Researcher: The target is bacterial small ribosomal subunit protein uS10: MEKIRVKVFSYDYRLLEESVKTIMAQLSHKGIVITGPIILPTKRKLYTVLRSPHADKKSREQFETKIHKRMIEIKNPTKEVMNILRDISLPAGIDITVKDLSQ

The starting binder is an antibody Fv: VH: QITLKESGPTLVKPTQTLTLTCTFSGFSSSSGATAISWIRQPPGKALEWLALIYLDDLKGNNPSLKSRLTVTKDTSKNQVVLTMTNMDPVDTATYYCAREYGFDEFDYWGQGTLVTVSS VL: DIQMTQSPSSLSTSVGDRVTITCRASQGIINTLAWYQQKPGKAPKLLIYEASNLESGVASRFSGSGSGTDFTFTISSLQPEDVATYFCQQYKILPYTFGQGTKLEIK

Predicted structure:
Amino acid sequence: MEKIRVKVFSYDYRLLEESVKTIMAQLSHKGIVITGPIILPTKRKLYTVLRSPHADKKSREQFETKIHKRMIEIKNPTKEVMNILRDISLPAGIDITVKDLSQ
Amino acid sequence: QITLKESGPTLVKPTQTLTLTCTFSGFSSSSGATAISWIRQPPGKALEWLALIYLDDLKGNNPSLKSRLTVTKDTSKNQVVLTMTNMDPVDTATYYCAREYGFDEFDYWGQGTLVTVSS
Amino acid sequence: DIQMTQSPSSLSTSVGDRVTITCRASQGIINTLAWYQQKPGKAPKLLIYEASNLESGVASRFSGSGSGTDFTFTISSLQPEDVATYFCQQYKILPYTFGQGTKLEIK
Repeated sequence: MEKIRVKVFSYDYRLLEESVKTIMAQLSHKGIVITGPIILPTKRKLYTVLRSPHADKKSREQFETKIHKRMIEIKNPTKEVMNILRDISLPAGIDITVKDLSQ
Repeated sequence: QITLKESGPTLVKPTQTLTLTCTFSGFSSSSGATAISWIRQPPGKALEWLALIYLDDLKGNNPSLKSRLTVTKDTSKNQVVLTMTNMDPVDTATYYCAREYGFDEFDYWGQGTLVTVSS
Repeated sequence: DIQMTQSPSSLSTSVGDRVTITCRASQGIINTLAWYQQKPGKAPKLLIYEASNLESGVASRFSGSGSGTDFTFTISSLQPEDVATYFCQQYKILPYTFGQGTKLEIK
């Protein structure tokens, strides 16, 4: 029973959602069992940045950074599925990672 | 509070099987978002990832060691067990268990246990 | 497998200096890279994840940058407690792989 877990991530939530739909549509064909998308945890980070290297505390600004992540799971992937995932074209700012797992 | 701790023998003879246990607490033992990995570090050398088990029982392993490694879990005891067969002196290392949550970086590590393989 | 190559292997510098360590992946890993600090006899500690995100509770003098294949770890002003070995780890694909480490010492 082989499974793969595909993580898709982006700083852009809307782009992520559309890309996940595109990936699932390209993988949707006979004999493929796809589970997900599952929303994965993100970490919200606040960064304090000075306006200049020598600015005092009053000129500080804070920024938030987070990465949105989704996971899909594919049961018993075929060579065709692996080729699609390897060759898939996604918008800039979207990337995927693939883990080959077993029971 | 999240903790992990490795336990098992510190001295093993060549050809014997090593069994190490990672006991953890402070997080769910059945989540598909959480995995426990085994990682080793020979003295003075780079870390080498060995295997992982997700807490929903999916597993991955280092292909170079696949035939020697078994990873299992006991959810009722909050334990993950590594078994490594046919130990050799080159396998002398500090063995760590470490957690990844949601993703793949290791946010919590056990203290490690040194396993020496010698006659 | 993705090989991770760090530079330099060791570095000796003074308190207050800026420290830069680089890590190169043998193939693109996007931003799926972590930096760890390991003090003698201790387990590694996660400092940076996703190439540039500072882990909670980690001092702001630590930072990371880069994407693709070339990554940089920086200590803006070295403190005595920063003496350790630092290494990167890719987590784009299994097997996860680590850089060989950079041993940082104070002159």

Where do they meet?

Modeller: On a set of target strands and adjoining loops, where basic Arg5, Lys7, Lys69 and Lys99 lie among nonpolar Pro41, Met71 and Leu101. Every structure and binding effect here is computed, not measured. Binder residues carry HC or LC for heavy or light chain, and unlabelled residues are the target's. Numbering runs sequentially along each chain.

Researcher: Does HC p.Asp104Ser impair binding?

Modeller: Yes, predicted binding is severely impaired. HC Asp104, in CDR-H3, forms salt bridges with Lys7 and Lys99 and rests against the latter. The mutant cannot be placed reliably on the target. Serine has no charge to offer these lysines, which probably explains the loss.

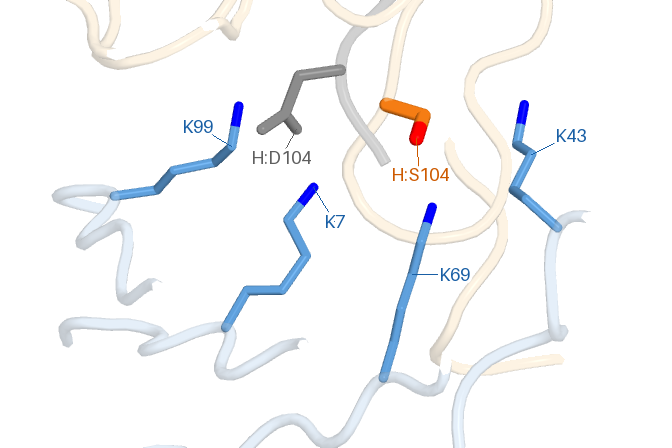
HC p.Asp104Ser with Lys7, Lys69 and Lys99, showing the old side chain gray, the new one orange and target residues blue. In every panel, a dashed line is a polar contact in that particular model; a bond that most other predictions lack is treated as absent in the text.

Researcher: Rate HC p.Leu58Tyr: helps, hurts, or neutral?

Modeller: Neutral, by prediction. In CDR-H2, HC Leu58 lies against Lys3, Arg5, Leu101 and Gln103. Tyrosine keeps these contacts and adds hydrogen bonds to Lys3 and Gln103, while HC Phe103 picks up Arg5, Lys7 and Met71. However, HC Asp104 loses its hold on Lys99, perhaps cancelling the gains. The starting sequence remains the working design.

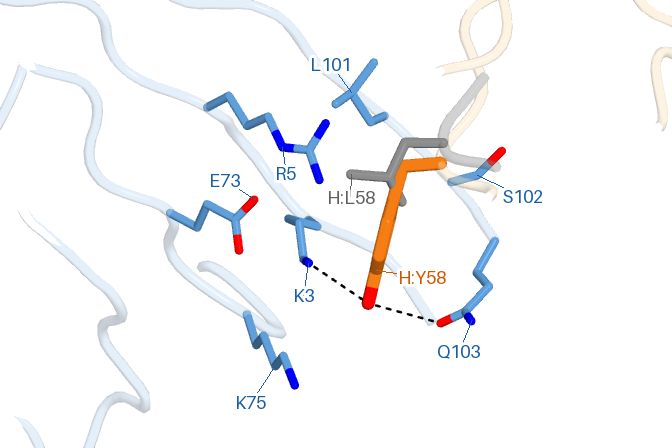
HC p.Leu58Tyr with target Lys3, Arg5, Leu101 and Gln103.

Researcher: Would one anticipate the HC p.Phe103Met mutant to bind less well than the working design?

Modeller: No, one would anticipate better binding. The CDR-H3 phenylalanine sits against Pro41 and Lys69. Methionine instead meets Arg5, Lys7, Leu40, Met71 and Lys99, with a backbone hydrogen bond to Lys99. HC Asp104 switches its salt bridge from Lys99 to Lys69, and LC Asn53 gains a hydrogen bond to Lys45. A flexible side chain may settle better than a rigid ring among nonpolar residues and the hydrocarbon stems of basic ones. This becomes the working design.

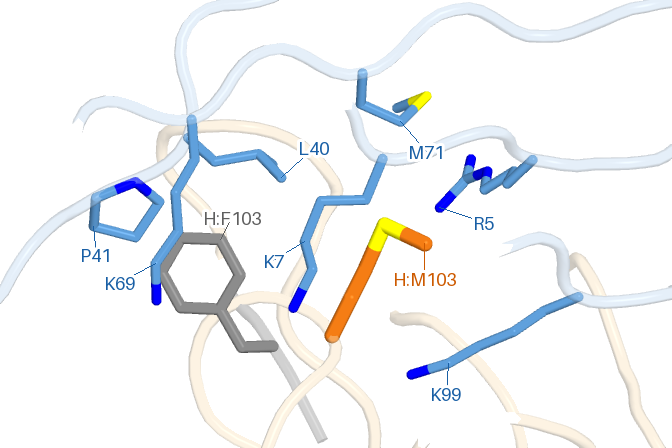
HC p.Phe103Met with target Arg5, Lys7, Leu40, Pro41, Met71 and Lys99.

Researcher: How does HC p.Met103Leu look for binding?

Modeller: Poor; modelled binding deteriorates. Leucine still touches Lys7, Leu40 and Met71 and makes backbone hydrogen bonds to Lys7 and Lys99, but it gives up methionine's packing against Arg5 and Lys99. Being shorter and branched, it probably cannot span the same patch. Methionine stays.

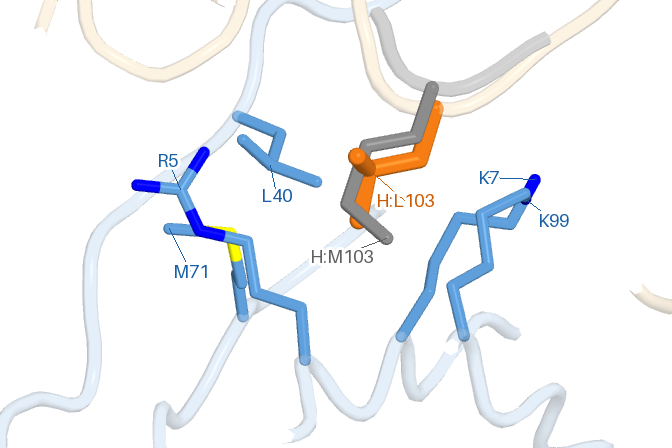
HC p.Met103Leu with target Arg5, Lys7, Leu40, Met71 and Lys99.

Researcher: Is the HC p.Asp104Glu mutant a stronger binder?

Modeller: No, it is predicted to be weaker. Either acid pairs with Lys7 and Lys69, and glutamate adds packing against Lys69, so the contacts don't explain the decline. Its extra methylene may be awkward where aspartate already reaches.

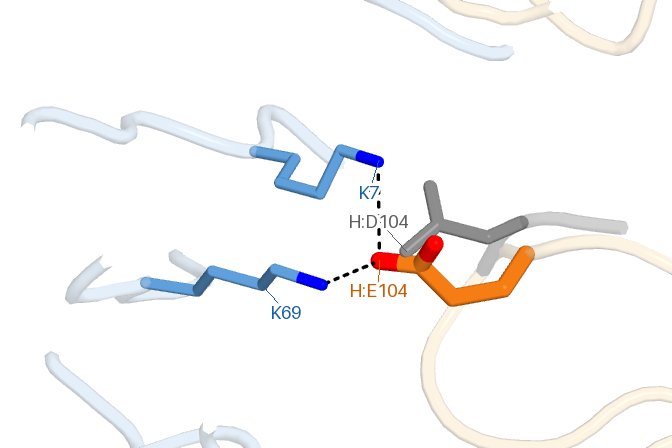
HC p.Asp104Glu with target Lys7 and Lys69.

Researcher: Does HC p.Tyr101Thr strengthen or weaken the complex?

Modeller: It does neither in the predictions. This CDR-H3 position rests on Pro41 with either side chain, suggesting that the aromatic ring is dispensable. The replacement is not carried forward.

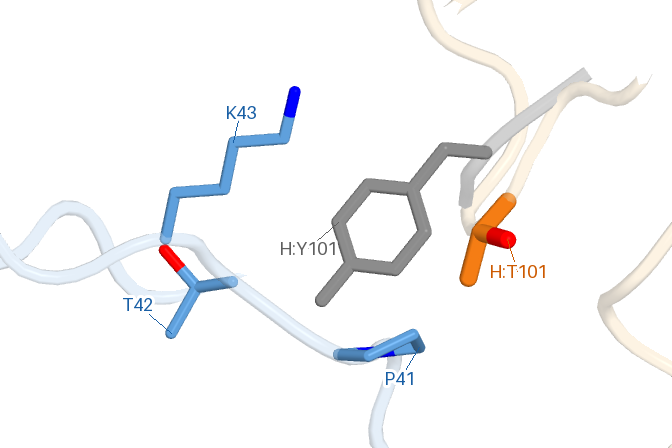
HC p.Tyr101Thr with target Pro41, Thr42 and Lys43.

Researcher: Does HC p.Asp56Gln + HC p.Leu58His impair binding?

Modeller: Yes, computed binding falls sharply, and no dependable bound arrangement emerges. In CDR-H2, HC Asp56 forms a salt bridge with Arg5, despite lying near the like-charged Glu73, and HC Leu58 covers Lys3, Arg5, Leu101 and Gln103. Glutamine removes the charge, while histidine puts a polar ring in place of leucine. Either could be responsible.

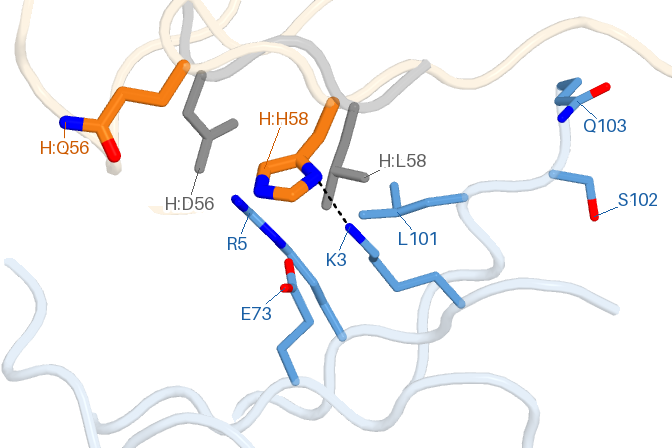
HC p.Asp56Gln + HC p.Leu58His with target Lys3, Arg5, Glu73 and Leu101.

Researcher: How would you rate HC p.Leu52Val?

Modeller: Neutral for predicted binding. This CDR-H2 leucine only grazes Leu101, as does valine, so there seems to be little contact to lose by shortening it. The working design keeps leucine.

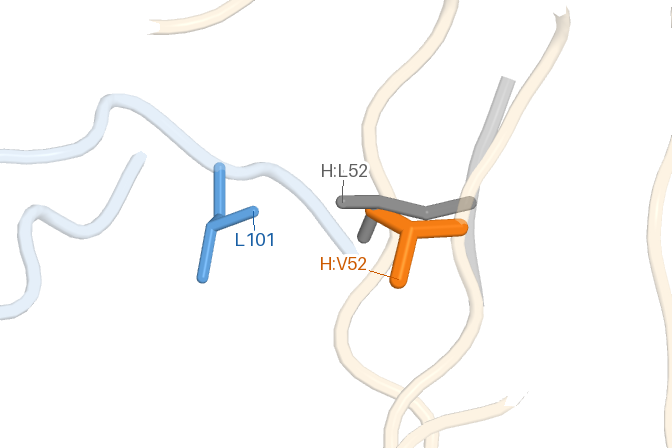
HC p.Leu52Val with target Leu101.

Researcher: Would one anticipate weaker binding from HC p.Tyr54Asp?

Modeller: Yes, weaker binding is anticipated. HC Tyr54, in CDR-H2, lies across Arg5 and Leu101. Aspartate trades that packing for a salt bridge to Arg5. HC Leu58 also loses contact with Arg5, although HC Asp56 is no longer close to Glu73. The new charge pair apparently cannot make up for the ring's broad surface.

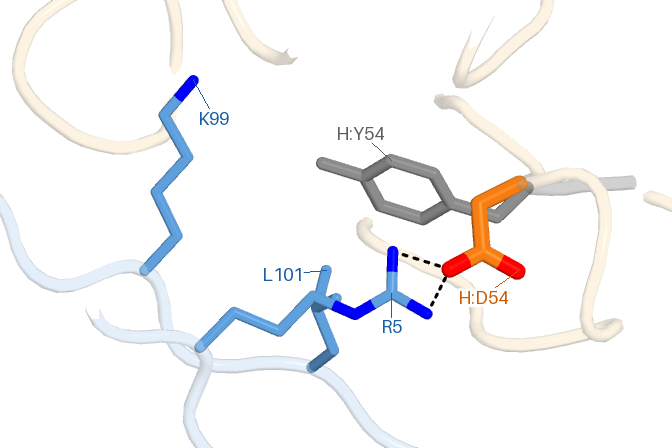
HC p.Tyr54Asp with target Arg5, Lys99 and Leu101.

Researcher: How does HC p.Lys59Gly + LC p.Leu94Ile look?

Modeller: Poor, with binding expected to deteriorate. Glycine preserves the backbone-to-backbone hydrogen bond from CDR-H2 to Ser102. In CDR-L3, however, LC Leu94 leans on Lys99, whereas isoleucine merely brushes Asp100. HC Leu58 loses Arg5 and Leu101, while HC Asp57 gains salt bridges to Lys3 and Arg5 and replaces HC Asp56 as the acid near Glu73. Lost packing may outweigh the new charge pairs, but neither replacement can be singled out.

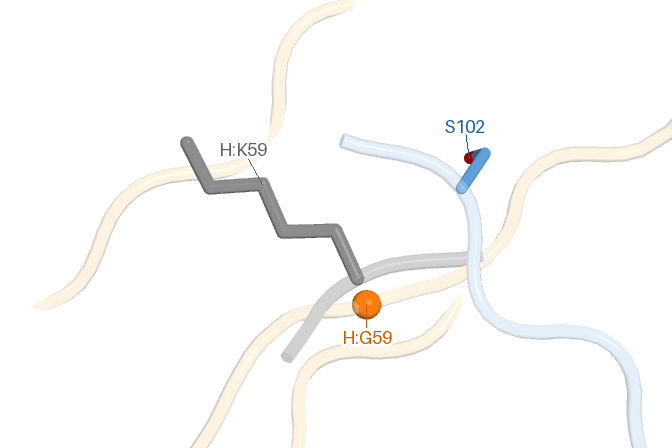
HC p.Lys59Gly with target Ser102.

Researcher: Is the HC p.Tyr101Glu mutant a stronger binder?

Modeller: Yes, it is predicted to be stronger, and it becomes the working design. Glutamate rests on Pro41 just as tyrosine does, so direct contacts don't account for the gain. A negative charge may suit the basic surroundings, including Lys43, which would also fit uncharged threonine making no difference.

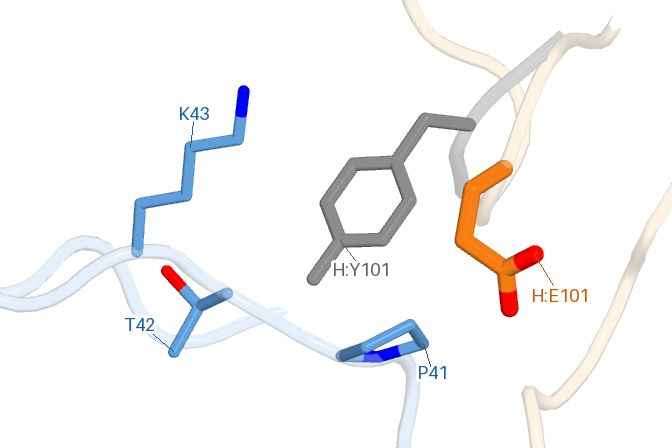
HC p.Tyr101Glu with target Pro41, Thr42 and Lys43.

Researcher: Does HC p.Met103Phe + LC p.Asn53Asp strengthen or weaken the complex?

Modeller: It greatly weakens the modelled complex. Phenylalanine leaves methionine's patch of Arg5, Lys7, Met71 and Lys99 for Phe9, Lys43 and Ile67. In CDR-L2, aspartate exchanges asparagine's hydrogen bond and packing with Lys45 for a salt bridge, and hydrogen-bonds to Tyr11. Contacts appear elsewhere with Thr97, Val98 and Lys99, but HC Glu101 loses Pro41 and LC Ile30 loses Asp95. This suggests a shift to a poorer fit. The earlier preference for methionine points toward the ring, though the light-chain replacement may contribute.

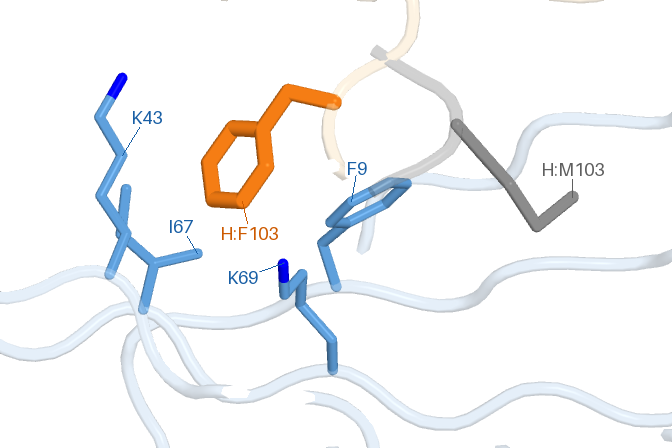
HC p.Met103Phe with target Phe9, Lys43 and Ile67, the old binder superimposed on the new pose.

Researcher: Does HC p.Asp56Tyr + LC p.Leu94Glu impair binding?

Modeller: Yes, predicted binding is badly impaired, leaving the binder's position uncertain. Tyrosine cannot keep the salt bridge to Arg5, and glutamate replaces a nonpolar surface against Lys99. An acid beside lysine might seem attractive, but its own effect cannot be separated from that of the tyrosine.

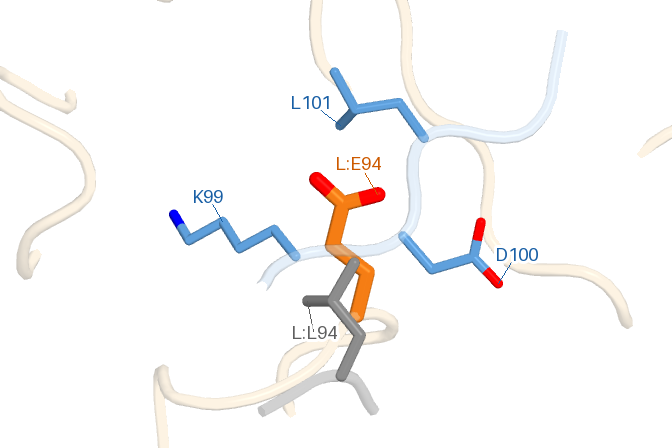
LC p.Leu94Glu with target Lys99, Asp100 and Leu101.

Researcher: Rate HC p.Leu52Trp + HC p.Asp56Glu: helps, hurts, or neutral?

Modeller: It hurts predicted binding greatly, and there is no trustworthy structure to inspect. Tryptophan adds bulk where leucine only skims Leu101, while glutamate lengthens the acid that pairs with Arg5 near Glu73. Crowding, a misplaced charge or both could be the cause.

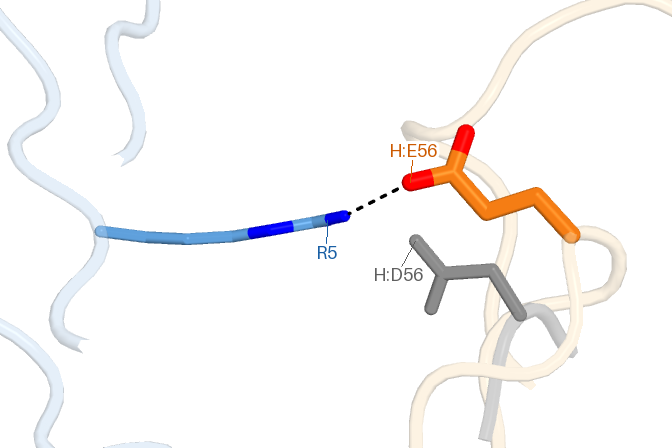
HC p.Asp56Glu with target Arg5.

Researcher: Would one expect LC p.Thr32Trp to bind less well than the working design?

Modeller: Yes, much weaker binding is expected. LC Thr32, in CDR-L1, makes only glancing contact with Phe9 and Thr97, and the mutant finds no convincing placement. Light contact need not mean spare room, and the large indole probably does not fit.

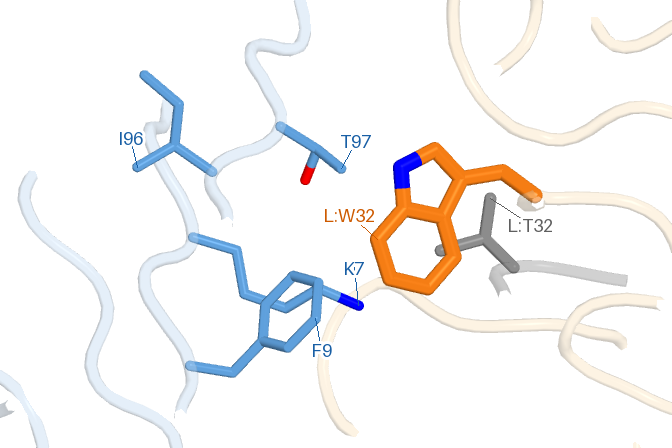
LC p.Thr32Trp with target Lys7, Phe9, Ile96 and Thr97.

Researcher: How does HC p.Gly60Ala + LC p.Asn31Ser look for binding?

Modeller: Promising: computed binding improves, and both replacements enter the working design. In CDR-H2, glycine grazes Leu101, and alanine brushes Asp100 as well. In CDR-L1, asparagine lightly touches Phe9 and Ile67, whereas serine has no lasting contact. Elsewhere, HC Met103 gains a backbone hydrogen bond to Lys7 and LC Asn53 a hydrogen bond to Tyr11, while LC Glu50 loses its salt bridge to Lys69. The benefit may come indirectly from how the loops settle, and cannot be assigned to either replacement.

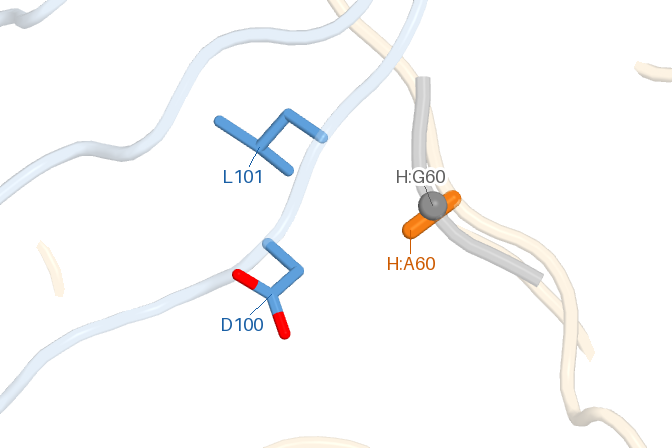
HC p.Gly60Ala with target Asp100 and Leu101.

Researcher: Is the HC p.Tyr54Leu mutant a stronger binder?

Modeller: No, it is predicted to be far weaker. Leucine still meets Arg5 and Leu101, though HC Met103 loses Met71. That hardly explains so large a drop, but alongside the aspartate result it suggests that tyrosine's flat aromatic face matters beside the arginine.

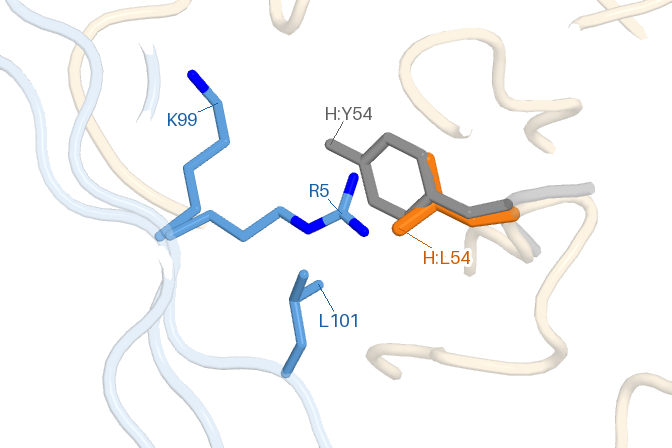
HC p.Tyr54Leu with target Arg5, Lys99 and Leu101.

Researcher: Which design comes out best overall?

Modeller: The one carrying HC p.Gly60Ala + HC p.Tyr101Glu + HC p.Phe103Met + LC p.Asn31Ser, predicted to bind far better than the start and with a confidently modelled interface. Its sequence is: VH: QITLKESGPTLVKPTQTLTLTCTFSGFSSSSGATAISWIRQPPGKALEWLALIYLDDLKANNPSLKSRLTVTKDTSKNQVVLTMTNMDPVDTATYYCAREEGMDEFDYWGQGTLVTVSS VL: DIQMTQSPSSLSTSVGDRVTITCRASQGIISTLAWYQQKPGKAPKLLIYEASNLESGVASRFSGSGSGTDFTFTISSLQPEDVATYFCQQYKILPYTFGQGTKLEIK

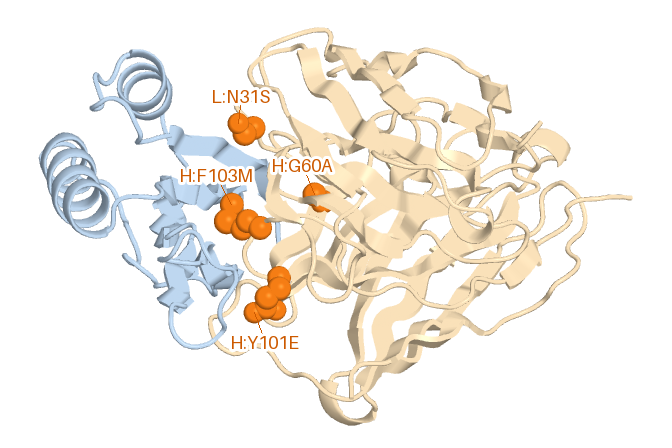
The whole final complex, with the target pale blue, the binder pale orange and side chains that differ from the start as orange spheres.

Researcher: What does this target want from a binder?

Modeller: The predictions favor well-placed acids combined with packing against its long basic side chains. In CDR-H3, that means flexible HC Met103 across Arg5, Lys7, Met71 and Lys99, short HC Asp104 pairing with Lys7 and Lys69, and acidic HC Glu101 by Pro41. In CDR-H2, they favor aromatic HC Tyr54 against Arg5 and Leu101, with leucine or tyrosine at HC position 58. Evidence from paired replacements alone supports HC Asp56 by Arg5, LC Leu94 on Lys99, and small HC Ala60 together with LC Ser31.

They argue against neutralizing or lengthening HC Asp104, putting leucine or phenylalanine at HC position 103, removing the ring of HC Tyr54 even for a salt bridge, and placing a bulky tryptophan at LC position 32 or possibly HC position 52.